Designing a nanobody against a BRO-N domain-containing protein

The target is a BRO-N domain-containing protein from Bacillaceae: MYGEIAELTVLFYGGTAIRSAVTSRGELYLLASDFGKDILGLSNPGHLLSNLEPGFKKKVKLSFEEHLNPQNYVLVNRYGVMSMLFRAKQPRVSRKDFLDWFLQTEKESTLHKRVPSSSFY

The starting nanobody, numbered sequentially along its chain: QVQLVESGGGLVQAGGSLRLSCAASGFTYPVWRMEWYRQAPGKEREGVAGIRTDGHGTRYADSVKGRFTISRDNAKNTVYLQMNSLKPEDTAVYYCNVRERITPRRFRLYWGQGTQVTVSA

Backbone model:
């Protein structure tokens, strides 16, 4: 049960929409295609993704949209985001500013997504 | 508060049938999708069937079309999967997934603990 996808949402960075997920542990994942194409400016992020460490990505078969038909997606966590930011040659964003935003956004998700405790509601 | 109770798994010979059920309760926001996923050893979790609560139908993975039927009880938040003509390839842990719609772009996902289905040759 821990680490399961618990929430699907759309986040915004500078007006750019990024389909995203939060696990039951509060871990923030970004949809790799949205991040790679729209933040990093990559025409096809697939090569960069195939070379990521397994622990930096999660392969899921889910639907983000109204359609019931699940599709294959790659999600990237904080380490995948960092790795891809440093490897992209001309990202459309400041690497530091984006990483700071990601980590703060994840921190806010962790504070609201708790393993059961005496005060959890 | 949200509870998912799965049942109906077991051991069955090829060509046999099983009916899975998932009783879901305790939601704050409307449930808009109920789905079945499965995961075989060494494989990724994959979608099997889904049903929308708004009446816009059902969807099936190609590998189960014509053999499996998803349905729900309108008076209860209970989803069923009728599995006919079972094959050894259908052997997996089957998971109920329920999607609570918090906003048009934000969904909370709930996963059952899984029920084992084993189809012997």
């Amino acid at each position: 049960m821990y680490g399961e996808i618990a929430e699907l949402t759309v986040l915004f960075y500078g007006g750019t929409a990024i389909r995203s997920a939060v696990t039951s542990r509060g871990e923030l994942y970004l949809l790799a295609s949205d991040f790679g194409k729209d933040i990093l400016g990559l025409s096809n992020p697939g090569h960069l993704l195939s070379n990521l460490e397994p622990g930096f990505k999660k392969k899921v078969k889910l639907s983000f949209e109204e359609h019931l038909n699940p599709q294959n997606y790659v999600l990237v966590n904080r380490y995948g985001v960092m790795s891809m930011l440093f490897r992209a040659k001309q990202p459309r964003v400041s690497r530091k500013d984006f990483l700071d935003w990601f980590l703060q956004t994840e921190k806010e998700s962790t504070l609201h997504k708790r393993v059961p405790s005496s005060s959890f509601y | 508060q949200v509870q998912l109770v799965e049942s109906g798994g077991g051991l069955v010979q090829a060509g046999g049938s099983l009916r899975l059920s998932c009783a879901a309760s305790g939601f704050t926001y409307p449930v808009w999708r109920m789905e079945w996923y499965r995961q075989a050893p060494g494989k990724e979790r994959e979608g099997v069937a889904g049903i929308r609560t708004d009446g816009h139908g059902t969807r099936y993975a190609d590998s189960v079309k014509g053999r499996f039927t998803i349905s729900r009880d309108n008076a209860k938040n209970t989803v069923y999967l009728q599995m006919n003509s079972l094959k050894p390839e259908d052997t997996a842990v089957y998971y109920c997934n329920v999607r609570e719609r918090i906003t048009p772009r934000r969904f909370r996902l709930y996963w059952g603990q899984g029920t084992q289905v084993t189809v012997s040759a």

All structures and binding effects described here are computed predictions, not measurements.

1. The first mutant is R108Y+L109W, in the nanobody's CDR3. R108 only grazes target A6 and E7, while L109 rests against target A6, E7 and L8 and makes a main-chain hydrogen bond with A6. The pair is predicted to weaken binding greatly, so the starting sequence remains the working design. No reliable pose emerges. Tryptophan may be too bulky for the leucine's site, though the two replacements cannot be judged separately.

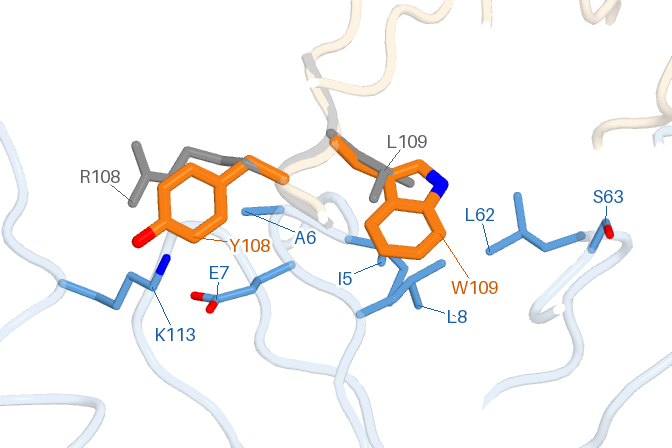
R108Y+L109W near target A6, E7, L8 and L62, with old side chains in gray, new ones in orange and target residues in blue. Dashes in these pictures mark polar contacts in a single prediction; the text counts only contacts that most of the models share.

2. R106Y+L109V changes the same leucine along with CDR3 residue R106, which forms a salt bridge with target E7 and lies against T9. This mutant ranks far lower and is dropped. Its placement on the target is uncertain, but tyrosine lacks the charge for a salt bridge and valine has less reach than leucine. Either loss could matter.

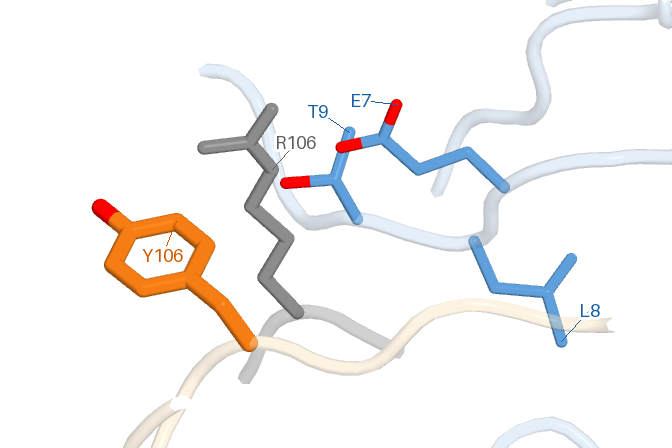
R106Y beside target E7, L8 and T9.

3. In R106M+F107L, the arginine that pairs with target E7 is replaced together with its neighbor F107, whose backbone hydrogen-bonds to that of target L8. The combination is predicted to be deleterious, and the working design is unchanged. There is no dependable pose to inspect. Methionine is long and flexible like arginine but uncharged, so the missing salt bridge is a plausible cause.

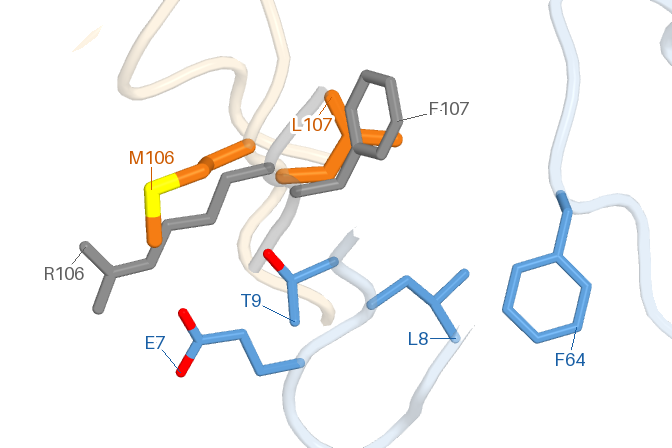
R106M+F107L with target E7, L8, T9 and F64.

4. G47A+I51F alters framework residue G47, which brushes target K61 and P70, and CDR2 residue I51, in marginal contact with target L68. The predicted effect is neutral, and neither replacement is kept. A47 now rests on target P70, while F51 finds no lasting contact. The pose shifts, and binder R33 and R52 lose hydrogen bonds to the target backbone at E65 and E66, respectively. A small gain at P70 may be offset by these losses.

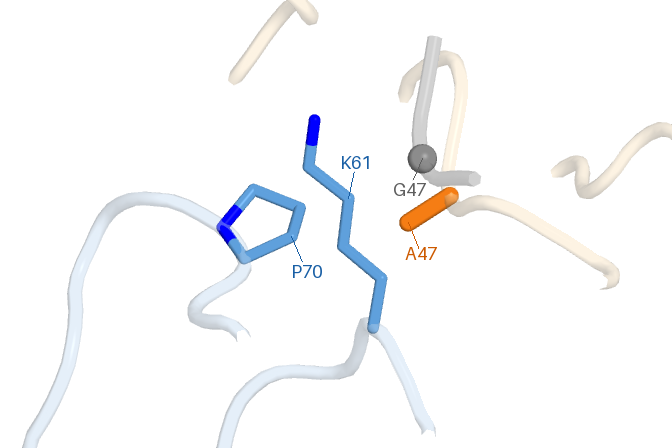
G47A next to target K61 and P70.

5. R99Y+F107L replaces two CDR3 residues that hydrogen-bond to the target backbone, R99 at S63 and F107 at L8. The mutant is predicted to strengthen binding and becomes the working design. Both bonds survive, and each new side chain adds packing, Y99 against target S63 and L107 against target L8. Nearby contacts rearrange, with binder W32 reaching target E65 and binder Y37 leaving target L62. A closer fit around preserved hydrogen bonds probably explains the gain, though neither replacement can be credited alone. Since F107L is tolerated here, R106M looks the likelier culprit in mutant 3.

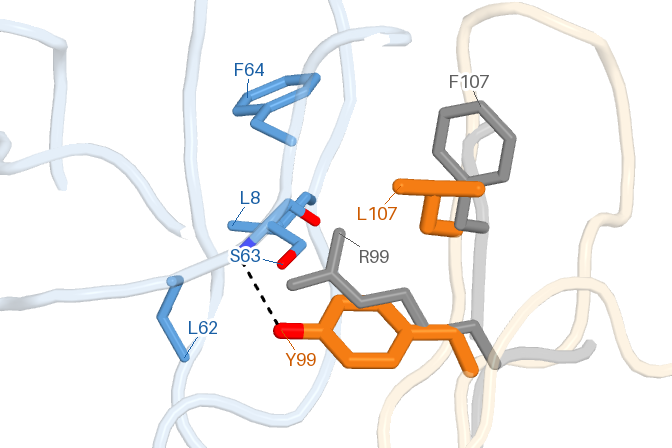
R99Y+F107L among target L8, L62, S63 and F64.

6. Next comes R108I+Y110G, also in CDR3. R108 lightly touches target A6 and E7, and Y110 has no persistent contact with the target. These replacements are predicted to destabilize the complex severely and are discarded. No trustworthy pose results, and the old contacts do not explain so large a loss. Perhaps exchanging a tyrosine ring for flexible glycine removes support for the shape of CDR3.

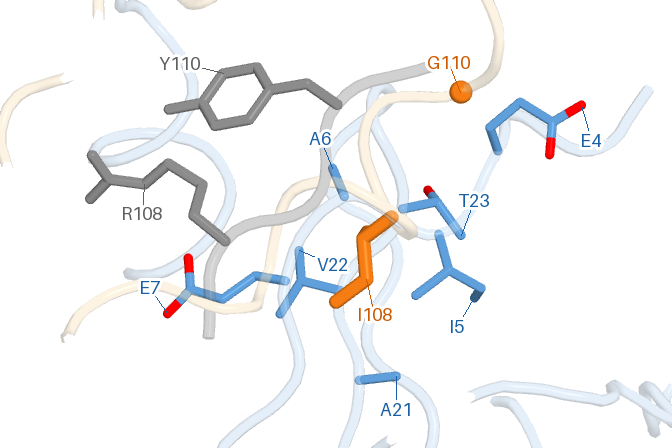
R108I+Y110G with target E4 through E7 and A21 through T23.

7. L109I is a single replacement. In the working design, L109 nestles among target I5, A6, L8 and L62, with its backbone bonded to A6. The mutant ranks about the same, so leucine stays. I109 retains the backbone bond and the packing against target L8 and L62, but not that against I5 and A6, while binder Y37 gains contact with target P70. This hydrophobic site appears to accept different branching when side-chain size is conserved.

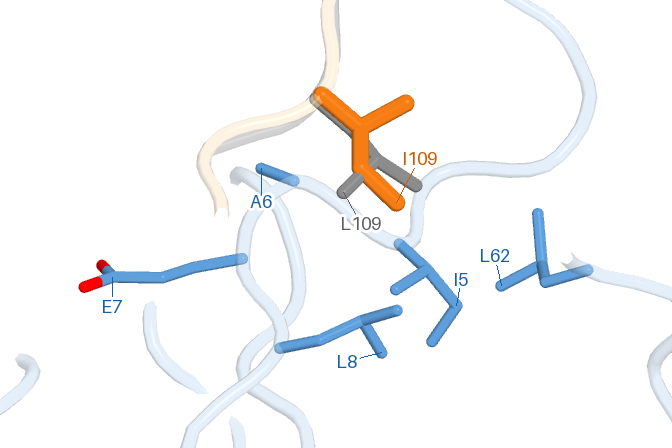
L109I amid target I5, A6, E7, L8 and L62.

8. G47N+R108W involves two residues with little direct contact: framework G47 now has no consistent target partner, and R108 in CDR3 only skims target A6 and E7. Together the replacements are predicted to be beneficial, and both enter the working design. N47 lies against target P70, W108 lies against target E7, and binder W111 regains contact with target L62. The likely gain is added surface coverage, with each replacement's share unknown. A large aromatic evidently fits at 108, which casts suspicion on L109W in mutant 1.

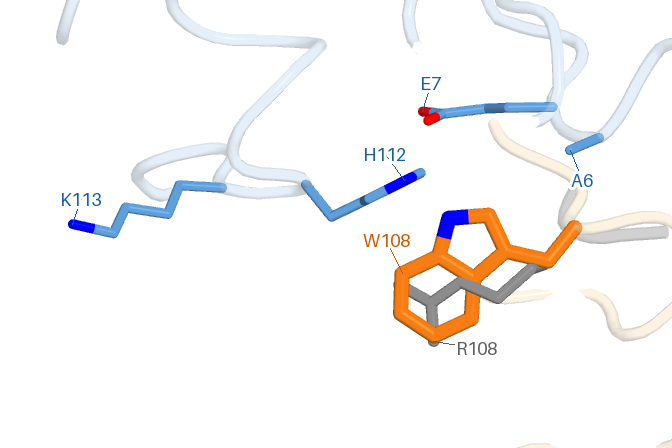
R108W alongside target A6, E7, H112 and K113.

9. Y99L exchanges the CDR3 tyrosine that sits against target S63 and hydrogen-bonds to its backbone. This is predicted to weaken binding, and Y99 is retained. L99 makes no sustained target contact. Among the surrounding changes, binder E35 loses its hydrogen bond to target S63, and binder W32 leaves target E65. Leucine is shorter than tyrosine or arginine and has no side-chain donor, so it probably cannot span the gap and bond as they do.

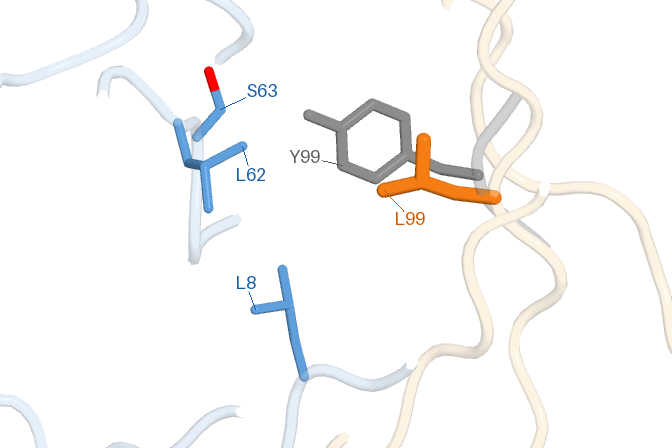
Y99L facing target L8, L62 and S63.

10. N47R+Y99W changes both the framework contact with target P70 and the tyrosine bonded to target S63. The mutant ranks far below the working design and is set aside. Its binding geometry is unresolved. Tryptophan is wider than tyrosine and holds its donor elsewhere, and arginine would bring positive charge near target K61, so either could be responsible.

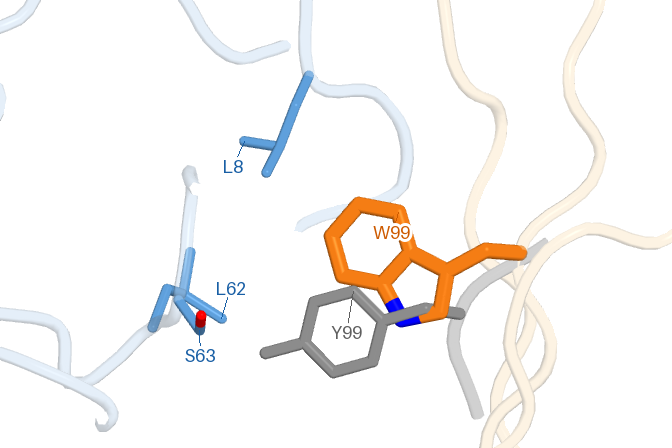
Y99W with target L8, L62 and S63.

11. Y99H+L109F replaces the same tyrosine at target S63, plus the leucine lodged among target I5, A6, L8 and L62. The pair is predicted to be strongly deleterious and is not carried forward. Without a credible pose, the reasons are conjectural: histidine may fall short of the target backbone, and phenylalanine may crowd a site that accommodates leucine or isoleucine.

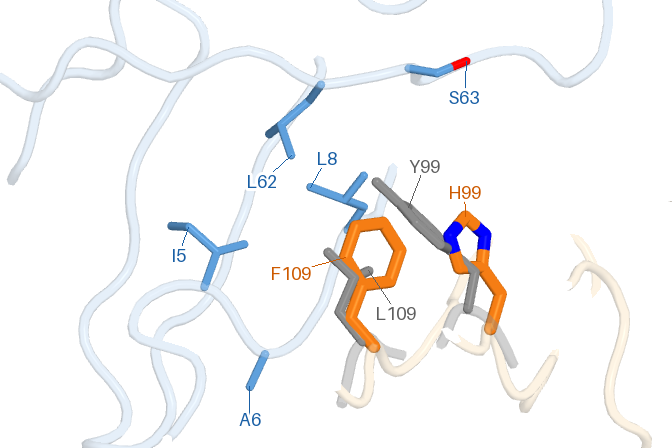
Y99H+L109F near target I5, A6, L8, L62 and S63.

12. N47F changes only the framework asparagine resting on target P70. It is predicted to stabilize the complex, and F47 joins the working design. The ring contacts both K61 and P70 of the target. Elsewhere, binder L109 picks up target E7, while binder R59 loses contact with target P70. Here the gain belongs to a single replacement, probably because a broad nonpolar face suits the proline ring and the hydrocarbon stem of lysine.

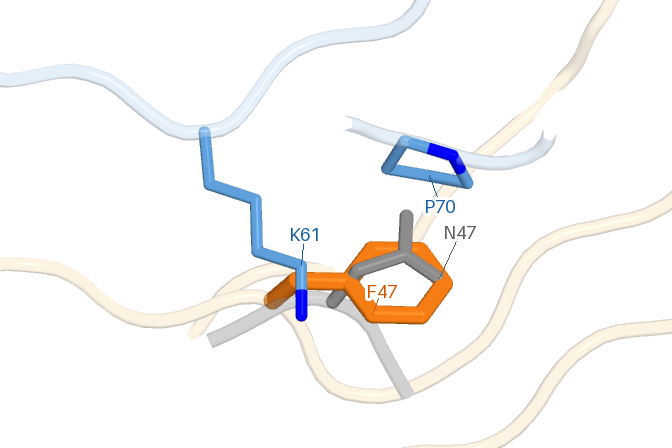
N47F beside target K61 and P70.

13. R101N+R105L replaces two CDR3 arginines. R101 forms a salt bridge with target E66, and R105 leans on target V10 while pairing with its backbone. This mutant is predicted to weaken binding sharply, so both arginines stay. L105 preserves the V10 interactions and adds a backbone hydrogen bond to target T9, but N101 holds no stable contact. The pose also moves, and binder W32 parts from target F64. Loss of the E66 salt bridge is the likelier cause, although it is not tested alone.

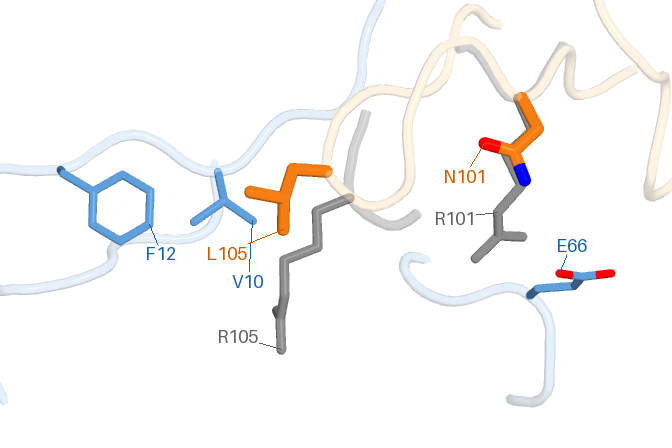
R101N+R105L with target V10, F12 and E66.

14. Y99N+R101Q puts amides in place of the tyrosine at target S63 and the arginine paired with target E66. It ranks much lower, leaving the working design as it is. Neither amide engages the target consistently, and binder W32 loses its packing against target S63, F64 and E65. Polarity alone seems insufficient here: both new side chains are shorter than the old, and glutamine offers the glutamate no countercharge.

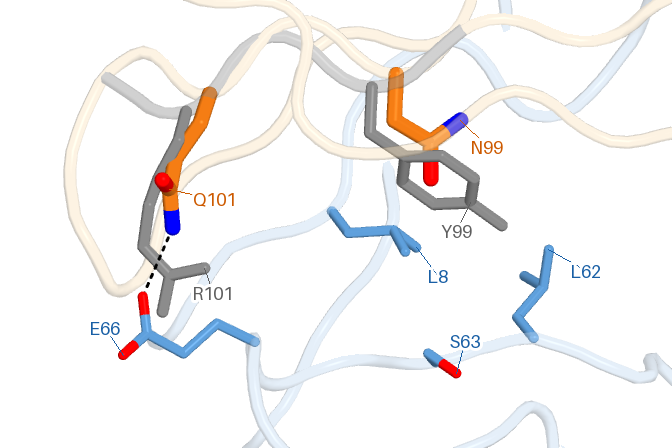
Y99N+R101Q near target L8, L62, S63 and E66.

15. R106L+L109V alters the arginine that packs and forms a salt bridge with target E7, and the leucine touching target I5 through L8 and L62. The replacements are predicted to destabilize the complex greatly and are not adopted. No convincing pose is found. As in mutant 2, lost charge at 106 and a smaller side chain at 109 may both contribute.

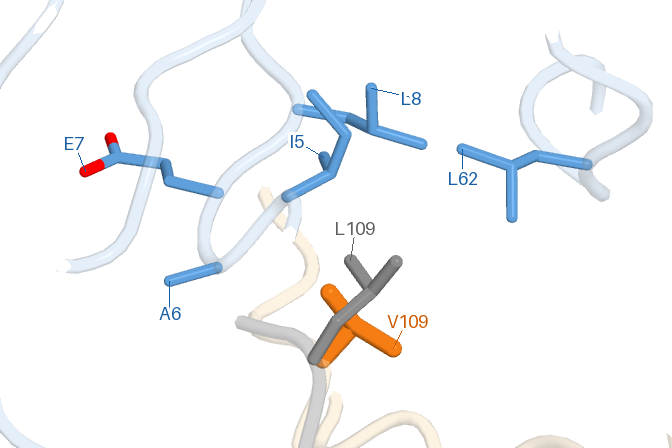
L109V among target I5, A6, E7, L8 and L62.

The best design overall carries G47F+R99Y+F107L+R108W, ranks far higher than the start and has a confidently predicted interface. Its sequence is: QVQLVESGGGLVQAGGSLRLSCAASGFTYPVWRMEWYRQAPGKEREFVAGIRTDGHGTRYADSVKGRFTISRDNAKNTVYLQMNSLKPEDTAVYYCNVYERITPRRLWLYWGQGTQVTVSA

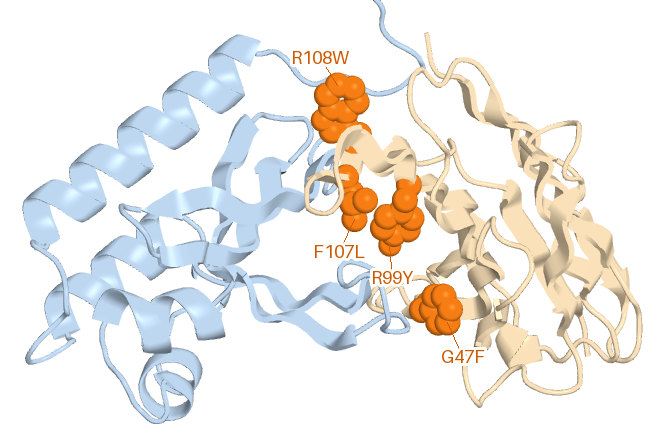
The whole final complex, with the target in pale blue, the binder in pale orange and side chains that differ from the start as orange spheres.

The predictions favor a binder whose CDR3 runs along the target's N-terminal strand, with the backbones of binder 105, 107 and 109 bonded to target V10, L8 and A6. Along this stretch they favor leucine at 107, leucine or isoleucine at 109, and both a positive R106 and a broad W108 against target E7. Binder W111 and R45 extend the interface toward target E4.

At the target's S63 to N69 loop, the preference is for reach combined with suitable polar chemistry. Binder Y99 packs and hydrogen-bonds at target S63, and binder R101 pairs with target E66, supported by binder W32, R33 and E35. In the framework, an aromatic ring at 47 is favored for covering target K61 and P70.

Single replacements give the clearest evidence, supporting F47 and Y99 and arguing against leucine at 99. The other cautions rest on paired replacements and are less certain. The predictions disfavor removing the charge at binder 101 or 106, placing valine or an aromatic at 109, exchanging Y99 for tryptophan, histidine or asparagine, and introducing arginine at 47 or glycine at 110.